An antibody Fv against an actinomycete monooxygenase

How does one protein cover a surface that is partly greasy and partly charged? This site, on an antibiotic biosynthesis monooxygenase from Actinomycetes, posed that problem. It combined nonpolar side chains on helices and strands with a loop bearing neighbouring acidic residues. Burying the nonpolar parts could pay, but polar groups stripped of water would need new partners.

The target sequence was: MLVLNRFLVPPDTQDDFREQAHAALAALAGCPGYLSGRLARALEDTAAWTLVTEWESVGAYRRALGNFDVKVHATPLLARSLDEPSAFETLAAAGPGEPVTETASDRAAESWR

The starting antibody was: VH: QVQLVQSGAEVKKPGSSVKVSCKASGGSLTGYKVSWVRQAPGQGLEWMGWIKAFEGLENYAQKFQGRVIITADESSNTAYMELNSLKSEDTAVYYCAKKAWNDPYYDPGLSIEILGIWGQGTMVTVSS VL: DIVLTQTPLSLPVSLGDQASISCRSSQSLVYNDGNNFLHWYLQKPGQSPKLLIYKGSERFSGVPDRFSGSGSGTDFTLKISRVEAEDLGVYFCSQNFLGPGITFGAGTKLELK

The predicted pose of the binder on its target:
């Protein structure tokens, strides 16, 4: 399960943003079910940033958002992300030189849609 | 297009709480911010906070921190705003609002929370 | 907090007049790509606010071309080339620069002389 948060970060605020992002990653990384995380910046537009985290399940991610350290240290950063869907189920993956493996959807059926 | 329909007017006593609902139709709230904005009689607009419905990520204006709770129920496609410890100055119309575009392939200029869709408003009267 | 100051607070007009409403921000609202995070709303009597102009100058769907937005950074203007009866109400500017919060100007009431 992947979470992709995109940000618009003005150049004169990027040091503060990076510092906040490090604190956010540290808090998220302390939660059960966290797998990995990356802070990255677009090569073509240095004001476009992304935080990508990987989780064992949607439930693990949602529980992480309820964690006290996450609310204090990560939520202020995540709140700055673009208003778009950020949570993605992993449907396929491949390691180096490995075949593509598929995974079943773990999304609950919605009563709406 | 998404439409937002809010619960009916309420009359409350000081010290009590109110919970206003905001039900979406014509599209899902899932993955998008739903903001709450209030307007006292004859006054301007005041942003209270938002929730990202699927994730439960929430953010509150400092003025309301500790008194407002914004929640969402994905199964009913409904957002809620609860305001506690009501005072007479909390007498206002309360609106839910969200951006008009739910496009998963996306121009960053349209991924900004620009409130294009508003509920009809809910009058909350706090009288002693 | 970013403060938005609207002038005038009341603008009496005759139908067919040009109207001009100013919004000044305590901080620059322009992003490094040139986009301004300043938006305009109209609230007609007894109605919810409606989006008119977003990102300083973009007309929202269904908004007549007699409405135009201009300005950049800290100083923004909404113009109505020919006021019609349906244009009467209160105009608000709004910002959401750098997330996570939104602020509004105090409003400008456009009313008949």
């Amino acid at each position: 399960m992947l979470v992709l948060n995109r940000f618009l970060v003005p150049p004169d605020t990027q040091d503060d943003f990076r510092e906040q992002a490090h604190a956010a990653l540290a808090a998220l990384a302390g939660c059960p079910g966290y797998l990995s995380g990356r802070l990255a910046r677009a090569l073509e537009d240095t004001a476009a940033w992304t935080l990508v985290t990987e989780w064992e399940s949607v439930g693990a991610y949602r529980r992480a958002l309820g964690n006290f350290d996450v609310k204090v240290h990560a939520t202020p950063l995540l709140a700055r992300s673009l208003d778009e869907p950020s949570a993605f189920e992993t449907l396929a993956a491949a390691g180096p030189g490995e075949p593509v493996t598929e995974t079943a959807s773990d999304r609950a059926a919605e009563s709406w849609r | 297009q998404v439409q937002l329909v809010q619960s009916g007017a309420e009359v409350k006593k000081p010290g009590s709480s109110v919970k206003v609902s905001c039900k979406a139709s014509g599209g899902s709230l899932t993955g998008y911010k739903v903001s709450w904005v209030r307007q006292a009689p004859g006054q301007g607009l005041e942003w209270m906070g938002w929730i990202k419905a699927f994730e439960g990520l929430e953010n509150y204006a400092q003025k309301f921190q500790g008194r407002v709770i914004i929640t969402a129920d994905e199964s009913s496609n409904t957002a809620y705003m609860e305001l506690n410890s009501l005072k007479s100055e909390d007498t206002a119309v309360y609106y839910c609002a969200k951006k008009a575009w739910n496009d998963p392939y996306y121009d960053p200029g349209l991924s900004i929370e620009i409130l294009g869709i508003w509920g009809q408003g809910t009058m909350v009267t706090v009288s002693s | 907090d970013i403060v938005l100051t609207q002038t005038p607070l009341s603008l009496p007009v005759s139908l067919g007049d040009q109207a001009s409403i100013s919004c000044r921000s305590s901080q620059s609202l322009v992003y490094n790509d040139g986009n301004n995070f300043l938006h305009w709303y109209l609230q007609k009597p007894g109605q919810s606010p409606k989006l008119l102009i977003y990102k300083g100058s973009e007309r929202f769907s269904g908004v007549p071309d007699r409405f135009s937005g201009s300005g950049s950074g800290t100083d923004f203007t909404l113009k109505i080339s020919r006021v019609e009866a349906e244009d009467l109400g209160v105009y608000f500017c709004s910002q959401n620069f750098l997330g996570p919060g939104i602020t509004f100007g105090a409003g400008t009431k456009l009313e008949l002389k």

All structures were computed, and whether a change strengthened, weakened or preserved binding was likewise calculated rather than measured. Antibody residues are labelled VH or VL, and numbering is sequential along each chain rather than by an antibody scheme. Each step made substitutions in the incumbent, the best design so far, and was compared with it.

Step 1. The bottom line on VH K52S with VL P100M was far poorer predicted binding. VH K52, in CDR-H2, had hydrogen-bonded to the backbone of target E84 and to target S86, while VL P100, in CDR-L3, had rested against target A79. The variant could not be placed reliably on the target. Serine probably lacked the reach of lysine, though the methionine may also have mattered. The starting design remained the incumbent.

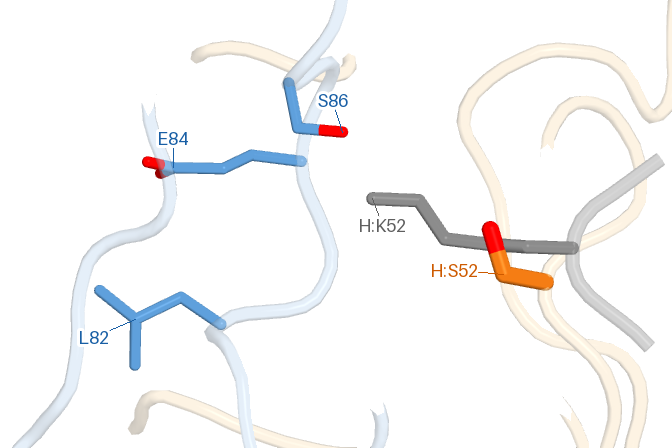
VH K52S is shown near target L82, E84 and S86, with the old side chain gray, the new one orange and target residues blue. Dashes in these pictures mark polar contacts in a single prediction; some don't hold up in repeat predictions, and the text doesn't count them.

Step 2. As far as predicted binding went, VH F54H with VL Y31N was highly detrimental, and was discarded. VH F54, in CDR-H2, had packed against target V58 and A87. VL Y31, in CDR-L1, had covered target L8, P10 and A47 and hydrogen-bonded to the backbone of V9 and A47. Two separate patches lost their aromatic partners at once, and no dependable model of the complex emerged to tell which loss mattered more.

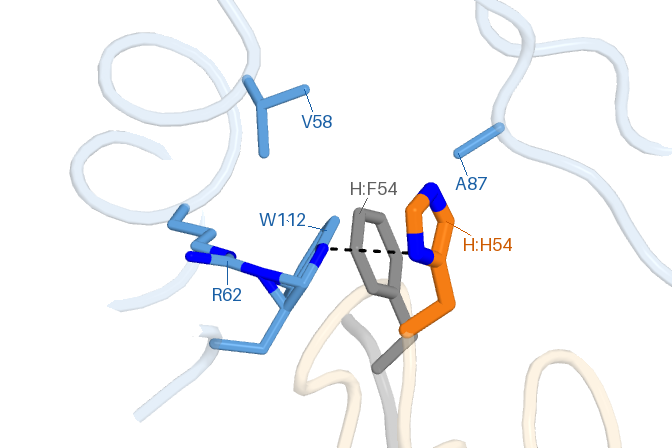
VH F54H is shown with target V58, R62, A87 and W112.

Step 3. With VH F54L and VL Y31G, affinity was expected to decrease, so neither was kept. VH L54 left target V58 and A87, touching W112 instead and bonding to R62 through its own backbone. VL G31 made no lasting contact, and VL L98 lost its hold on target P10. Small gains elsewhere apparently could not make up for the missing rings.

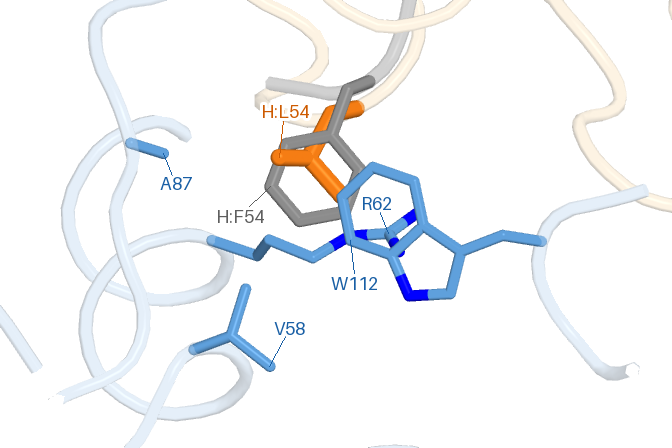
VH F54L is shown with target V58, R62, A87 and W112.

Step 4. For VH E55W with VH S111Y, the bottom line was poorer predicted binding, and the incumbent stood. The tryptophan, in CDR-H2, spread across target M1, V58, Y61, R62, L65 and A87, but gave up the glutamate's hydrogen bond to S86. The tyrosine, in CDR-H3, touched target L8 and L82, but lost the serine's bond to E84 and its backbone pairing with D83. VH F54, VL F37 and VL P100 also lost packing. Extra bulk seemed a poor exchange for well-placed hydrogen bonds.

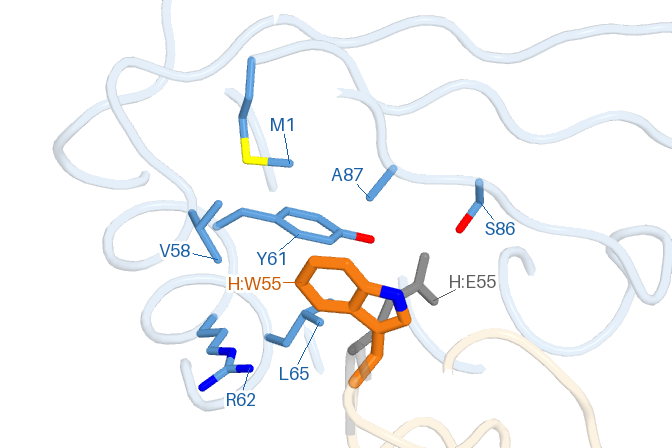
VH E55W is shown with target M1, V58, Y61, R62, L65, S86 and A87.

Step 5. Where binding was concerned, VH K52N with VH N59D was predicted to be very harmful, and both were dropped. The lysine had bonded to target E84 and S86, and VH N59 had lain against target A79. Again the placement of the variant was uncertain. Removing a positive charge and adding a negative one plausibly suited the acidic target loop badly.

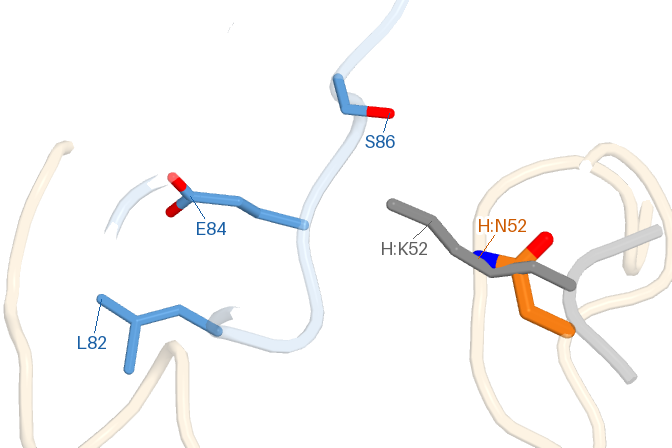
VH K52N is shown with target L82, E84 and S86.

Step 6. Given VH K52T and VL F97N, computed affinity fell, and the incumbent stayed. This time the complex could be modelled, and VH T52 kept neither of the lysine's bonds to target E84 and S86. VL F97, in CDR-L3, had only grazed target P10, and the asparagine held nothing steadily. VL Y31 also lost its bond to the backbone of target A47. The lysine seemed the likelier loss, as in steps 1 and 5.

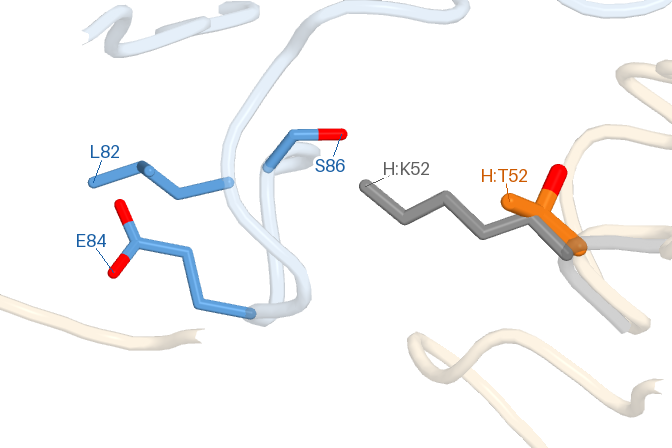
VH K52T is shown with target L82, E84 and S86.

Step 7. The bottom line on VH G109T with VL Y31F was improved predicted binding, and this variant became the incumbent. VL F31 packed against target L8, V9, P10 and A47, without the tyrosine's hydrogen bonds. Those bonds may not have repaid the cost of taking a hydroxyl out of water on so nonpolar a patch. VH position 109, in CDR-H3, had no regular target contact before or after, although threonine could have helped by restraining the loop.

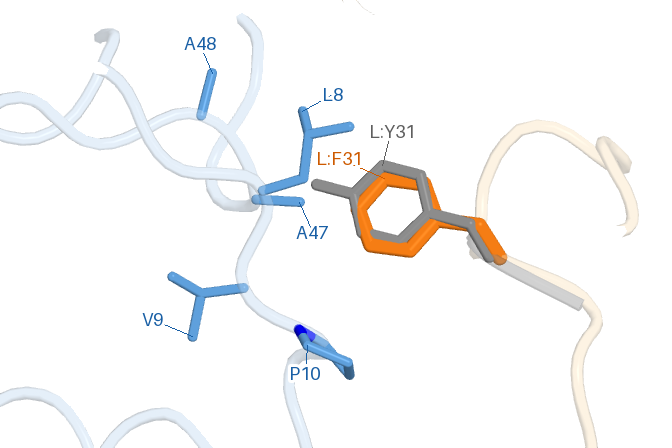
VL Y31F is shown with target L8, V9, P10, A47 and A48.

Step 8. In terms of modelled binding, VH K99R with VL F31Y was detrimental, and was set aside. In CDR-H3, the arginine did what the lysine had done, packing against target D83 and bonding to its backbone. The restored tyrosine bonded to the backbone of target A47 but lost the packing on V9 and P10, and VL L98 slipped off target L8. This supported phenylalanine at VL 31, without clearing the arginine.

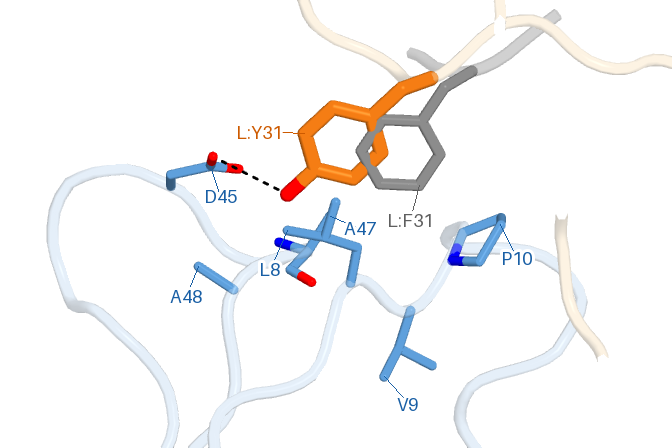
VL F31Y is shown with target L8, V9, P10, D45, A47 and A48.

Step 9. With VH Y32F and VL F37P, affinity was predicted to drop, so the incumbent was retained. The ring at VH 32, in CDR-H1, lay against target E84 and P85 with or without its hydroxyl. VL F37 had merely brushed target L8, yet in the variant VL F31 lost target A47 and VL L98 lost target L8. Proline may have distorted CDR-L1 and disturbed its neighbours.

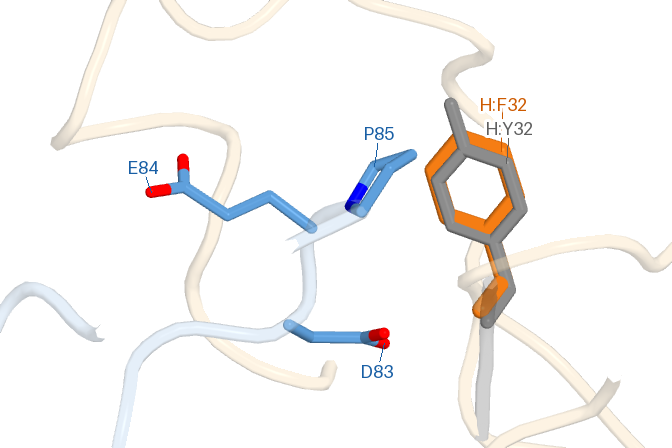
VH Y32F is shown with target D83, E84 and P85.

Step 10. The upshot of VH Y105A with VL F97V was essentially unchanged predicted binding, and the incumbent kept its place. VH Y105, in CDR-H3, had packed against target E84 and F88 and bonded to the backbone of P85. In the variant, the backbones of VH A105 and VH Y106 bonded to target R6 instead. VL V97 lost a faint touch on target P10. Other contacts came and went, including a lost salt bridge between VH E74 and target R62, and the changes apparently balanced.

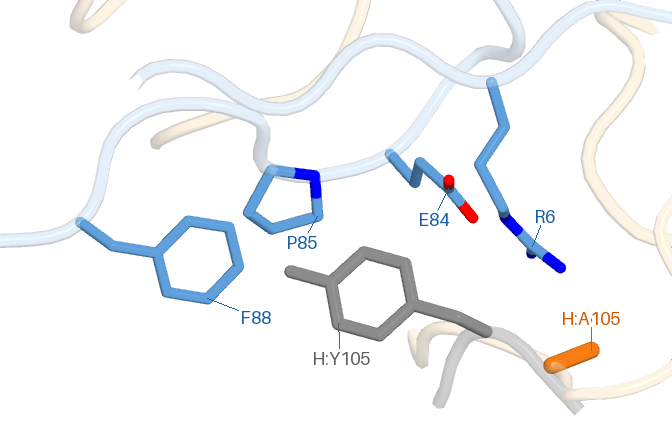
VH Y105A is shown with target R6, E84, P85 and F88.

Step 11. As far as predicted binding went, VH T30S with VH A100P was beneficial, and both were carried into a new incumbent. Neither position, in CDR-H1 and CDR-H3 respectively, touched the target consistently before or after, so contacts did not explain the gain. Proline might have stiffened CDR-H3 in a useful shape, but that was conjecture.

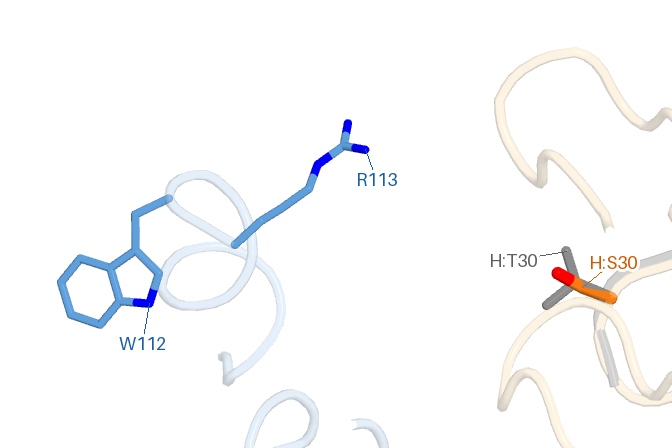
VH T30S is shown with target W112 and R113.

Step 12. Given VH F54D and VL F97Y, affinity was expected to increase, and the variant took over as incumbent. VH D54 gave up packing on target V58 and R62 but kept its backbone bond to R62 and its contact with A87. It added hydrogen bonds to target S86 and to the backbone of S86 and A87. Nearby, VH A53 gained a backbone bond to target R62, and VH E55 reached target V3 and N5, though VH E74 lost a salt bridge to target R107. VL Y97 only skimmed target P10, so the new polar network seemed the likelier cause.

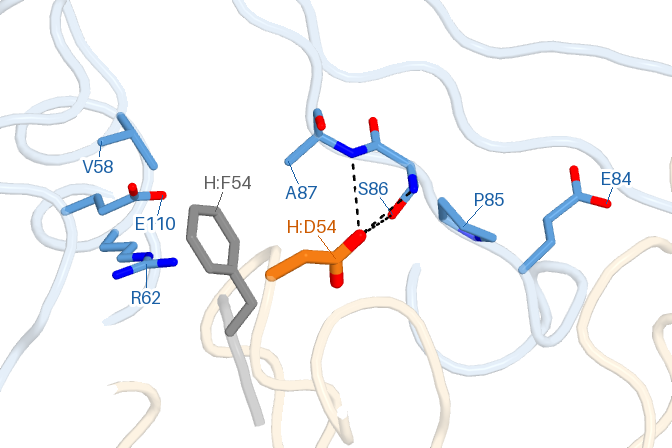
VH F54D is shown with target V58, R62, E84, P85, S86, A87 and E110.

Step 13. The bottom line on VH D54F with VH L57M was weaker predicted binding, and neither was adopted. Phenylalanine recovered its old packing, but the aspartate's bonds to target S86 and A87 vanished, along with the contacts that VH A53 and VH E55 had just gained. VH M57 kept target L78 and traded L65 for T75. With VL Y97 still present, this pointed again to the aspartate, although the methionine clouded the comparison.

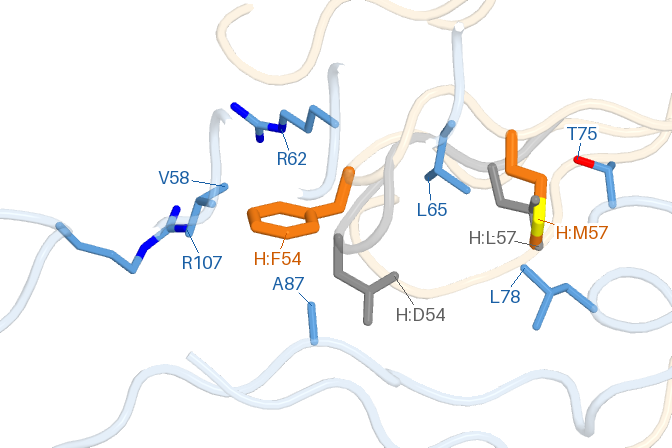
VH D54F and VH L57M are shown with target V58, R62, L65, T75, L78, A87 and R107.

Step 14. For binding to the target, VH D54N with VH E55S was computed to be severely detrimental, and was rejected. VH N54 kept only the backbone bond to target R62. VH S55 still touched target Y61 but lost the packing on V3 and the hydrogen bonds to N5, Y61 and S86. Asparagine nearly matches aspartate in shape, so the network probably depended on the carboxylates, which are strong hydrogen-bond acceptors.

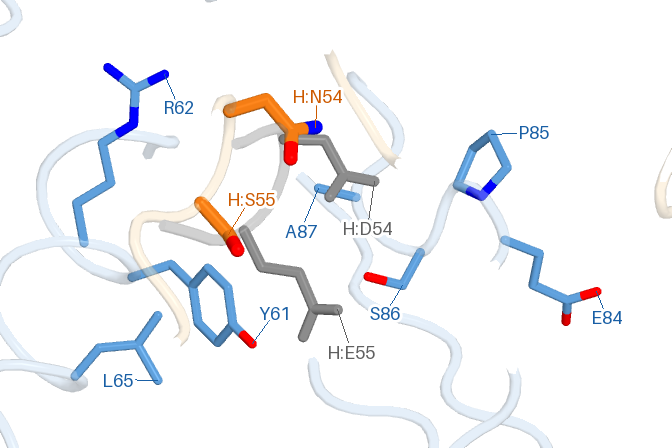
VH E55S and VH D54N are shown with target Y61, R62, L65, E84, P85, S86 and A87.

Step 15. With VH E55D and VL F31Y, predicted affinity decreased, and the incumbent held. Aspartate preserved the charge but, being shorter by a methylene, kept only the packing on target Y61, and VH D54 lost a bond to target S86. VL Y31 touched target L8 and P10 but no longer V9 or A47. Either substitution could have contributed, but charge alone did not preserve the contacts of VH 55.

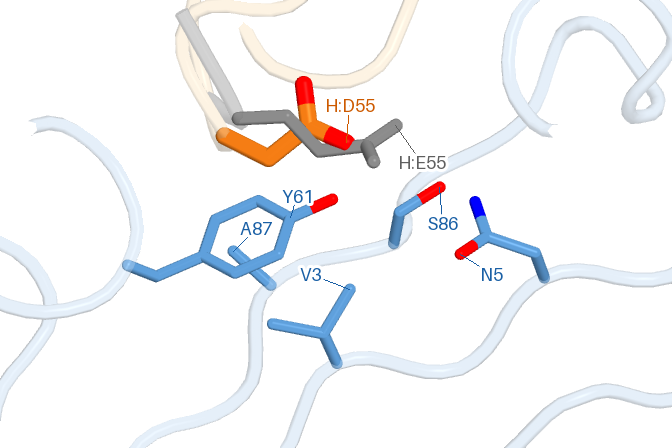
VH E55D is shown with target V3, N5, Y61, S86 and A87.

Step 16. The bottom line on VH K52Q with VL F31E was much poorer predicted binding, and the incumbent remained. No trustworthy arrangement of the complex was found. Glutamine removed the charged amine that had served target E84 and S86, while glutamate put a charge where a ring had covered target L8, V9, P10 and A47. Either mismatch might have been enough.

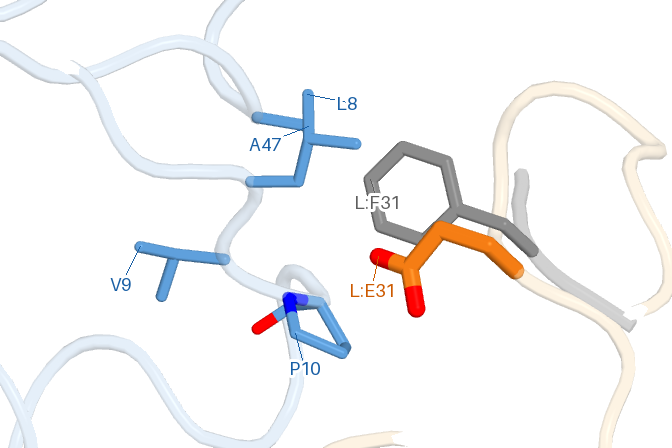
VL F31E is shown, with the variant laid onto the earlier design's pose, beside target L8, V9, P10 and A47.

The best design was therefore the one from step 12, carrying VH T30S, F54D, A100P and G109T with VL Y31F and F97Y. Its interface was modelled with confidence, and it was predicted to bind far better than the starting antibody.

Its sequence was: VH: QVQLVQSGAEVKKPGSSVKVSCKASGGSLSGYKVSWVRQAPGQGLEWMGWIKADEGLENYAQKFQGRVIITADESSNTAYMELNSLKSEDTAVYYCAKKPWNDPYYDPTLSIEILGIWGQGTMVTVSS VL: DIVLTQTPLSLPVSLGDQASISCRSSQSLVFNDGNNFLHWYLQKPGQSPKLLIYKGSERFSGVPDRFSGSGSGTDFTLKISRVEAEDLGVYFCSQNYLGPGITFGAGTKLELK

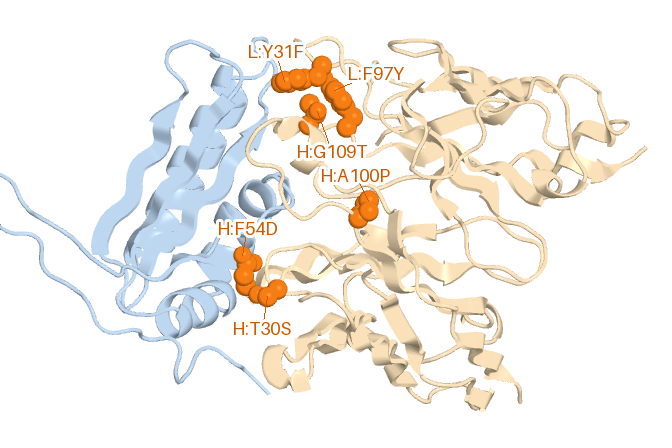
The whole final complex is shown with the target pale blue, the binder pale orange and the side chains that differ from the start as orange spheres.

What, then, did this target want? Substitutions always came in pairs, so each preference remained an inference. The predictions favored polar partners along the target stretch from S81 to A87: a long, positive lysine at VH 52, an aspartate at VH 54, and a glutamate at VH 55 long enough to reach target N5 and Y61 as well. VH K33, VH K99 and the small VH S111 held target D83, with the ring of VH Y32 against E84 and P85.

On the nonpolar patches, the predictions favored phenylalanine at VL 31, supported by VL L98, around target L8 and P10. The best design also kept VH L57 against target L65 and L78, and VH W50, VH N59 and VL P100 around target A79. The models argued against shorter or neutral residues at VH 52, losing the acids at VH 54 and 55, bulky rings at VH 55 and 111, tiny or polar residues at VL 31, and probably proline at VL 37.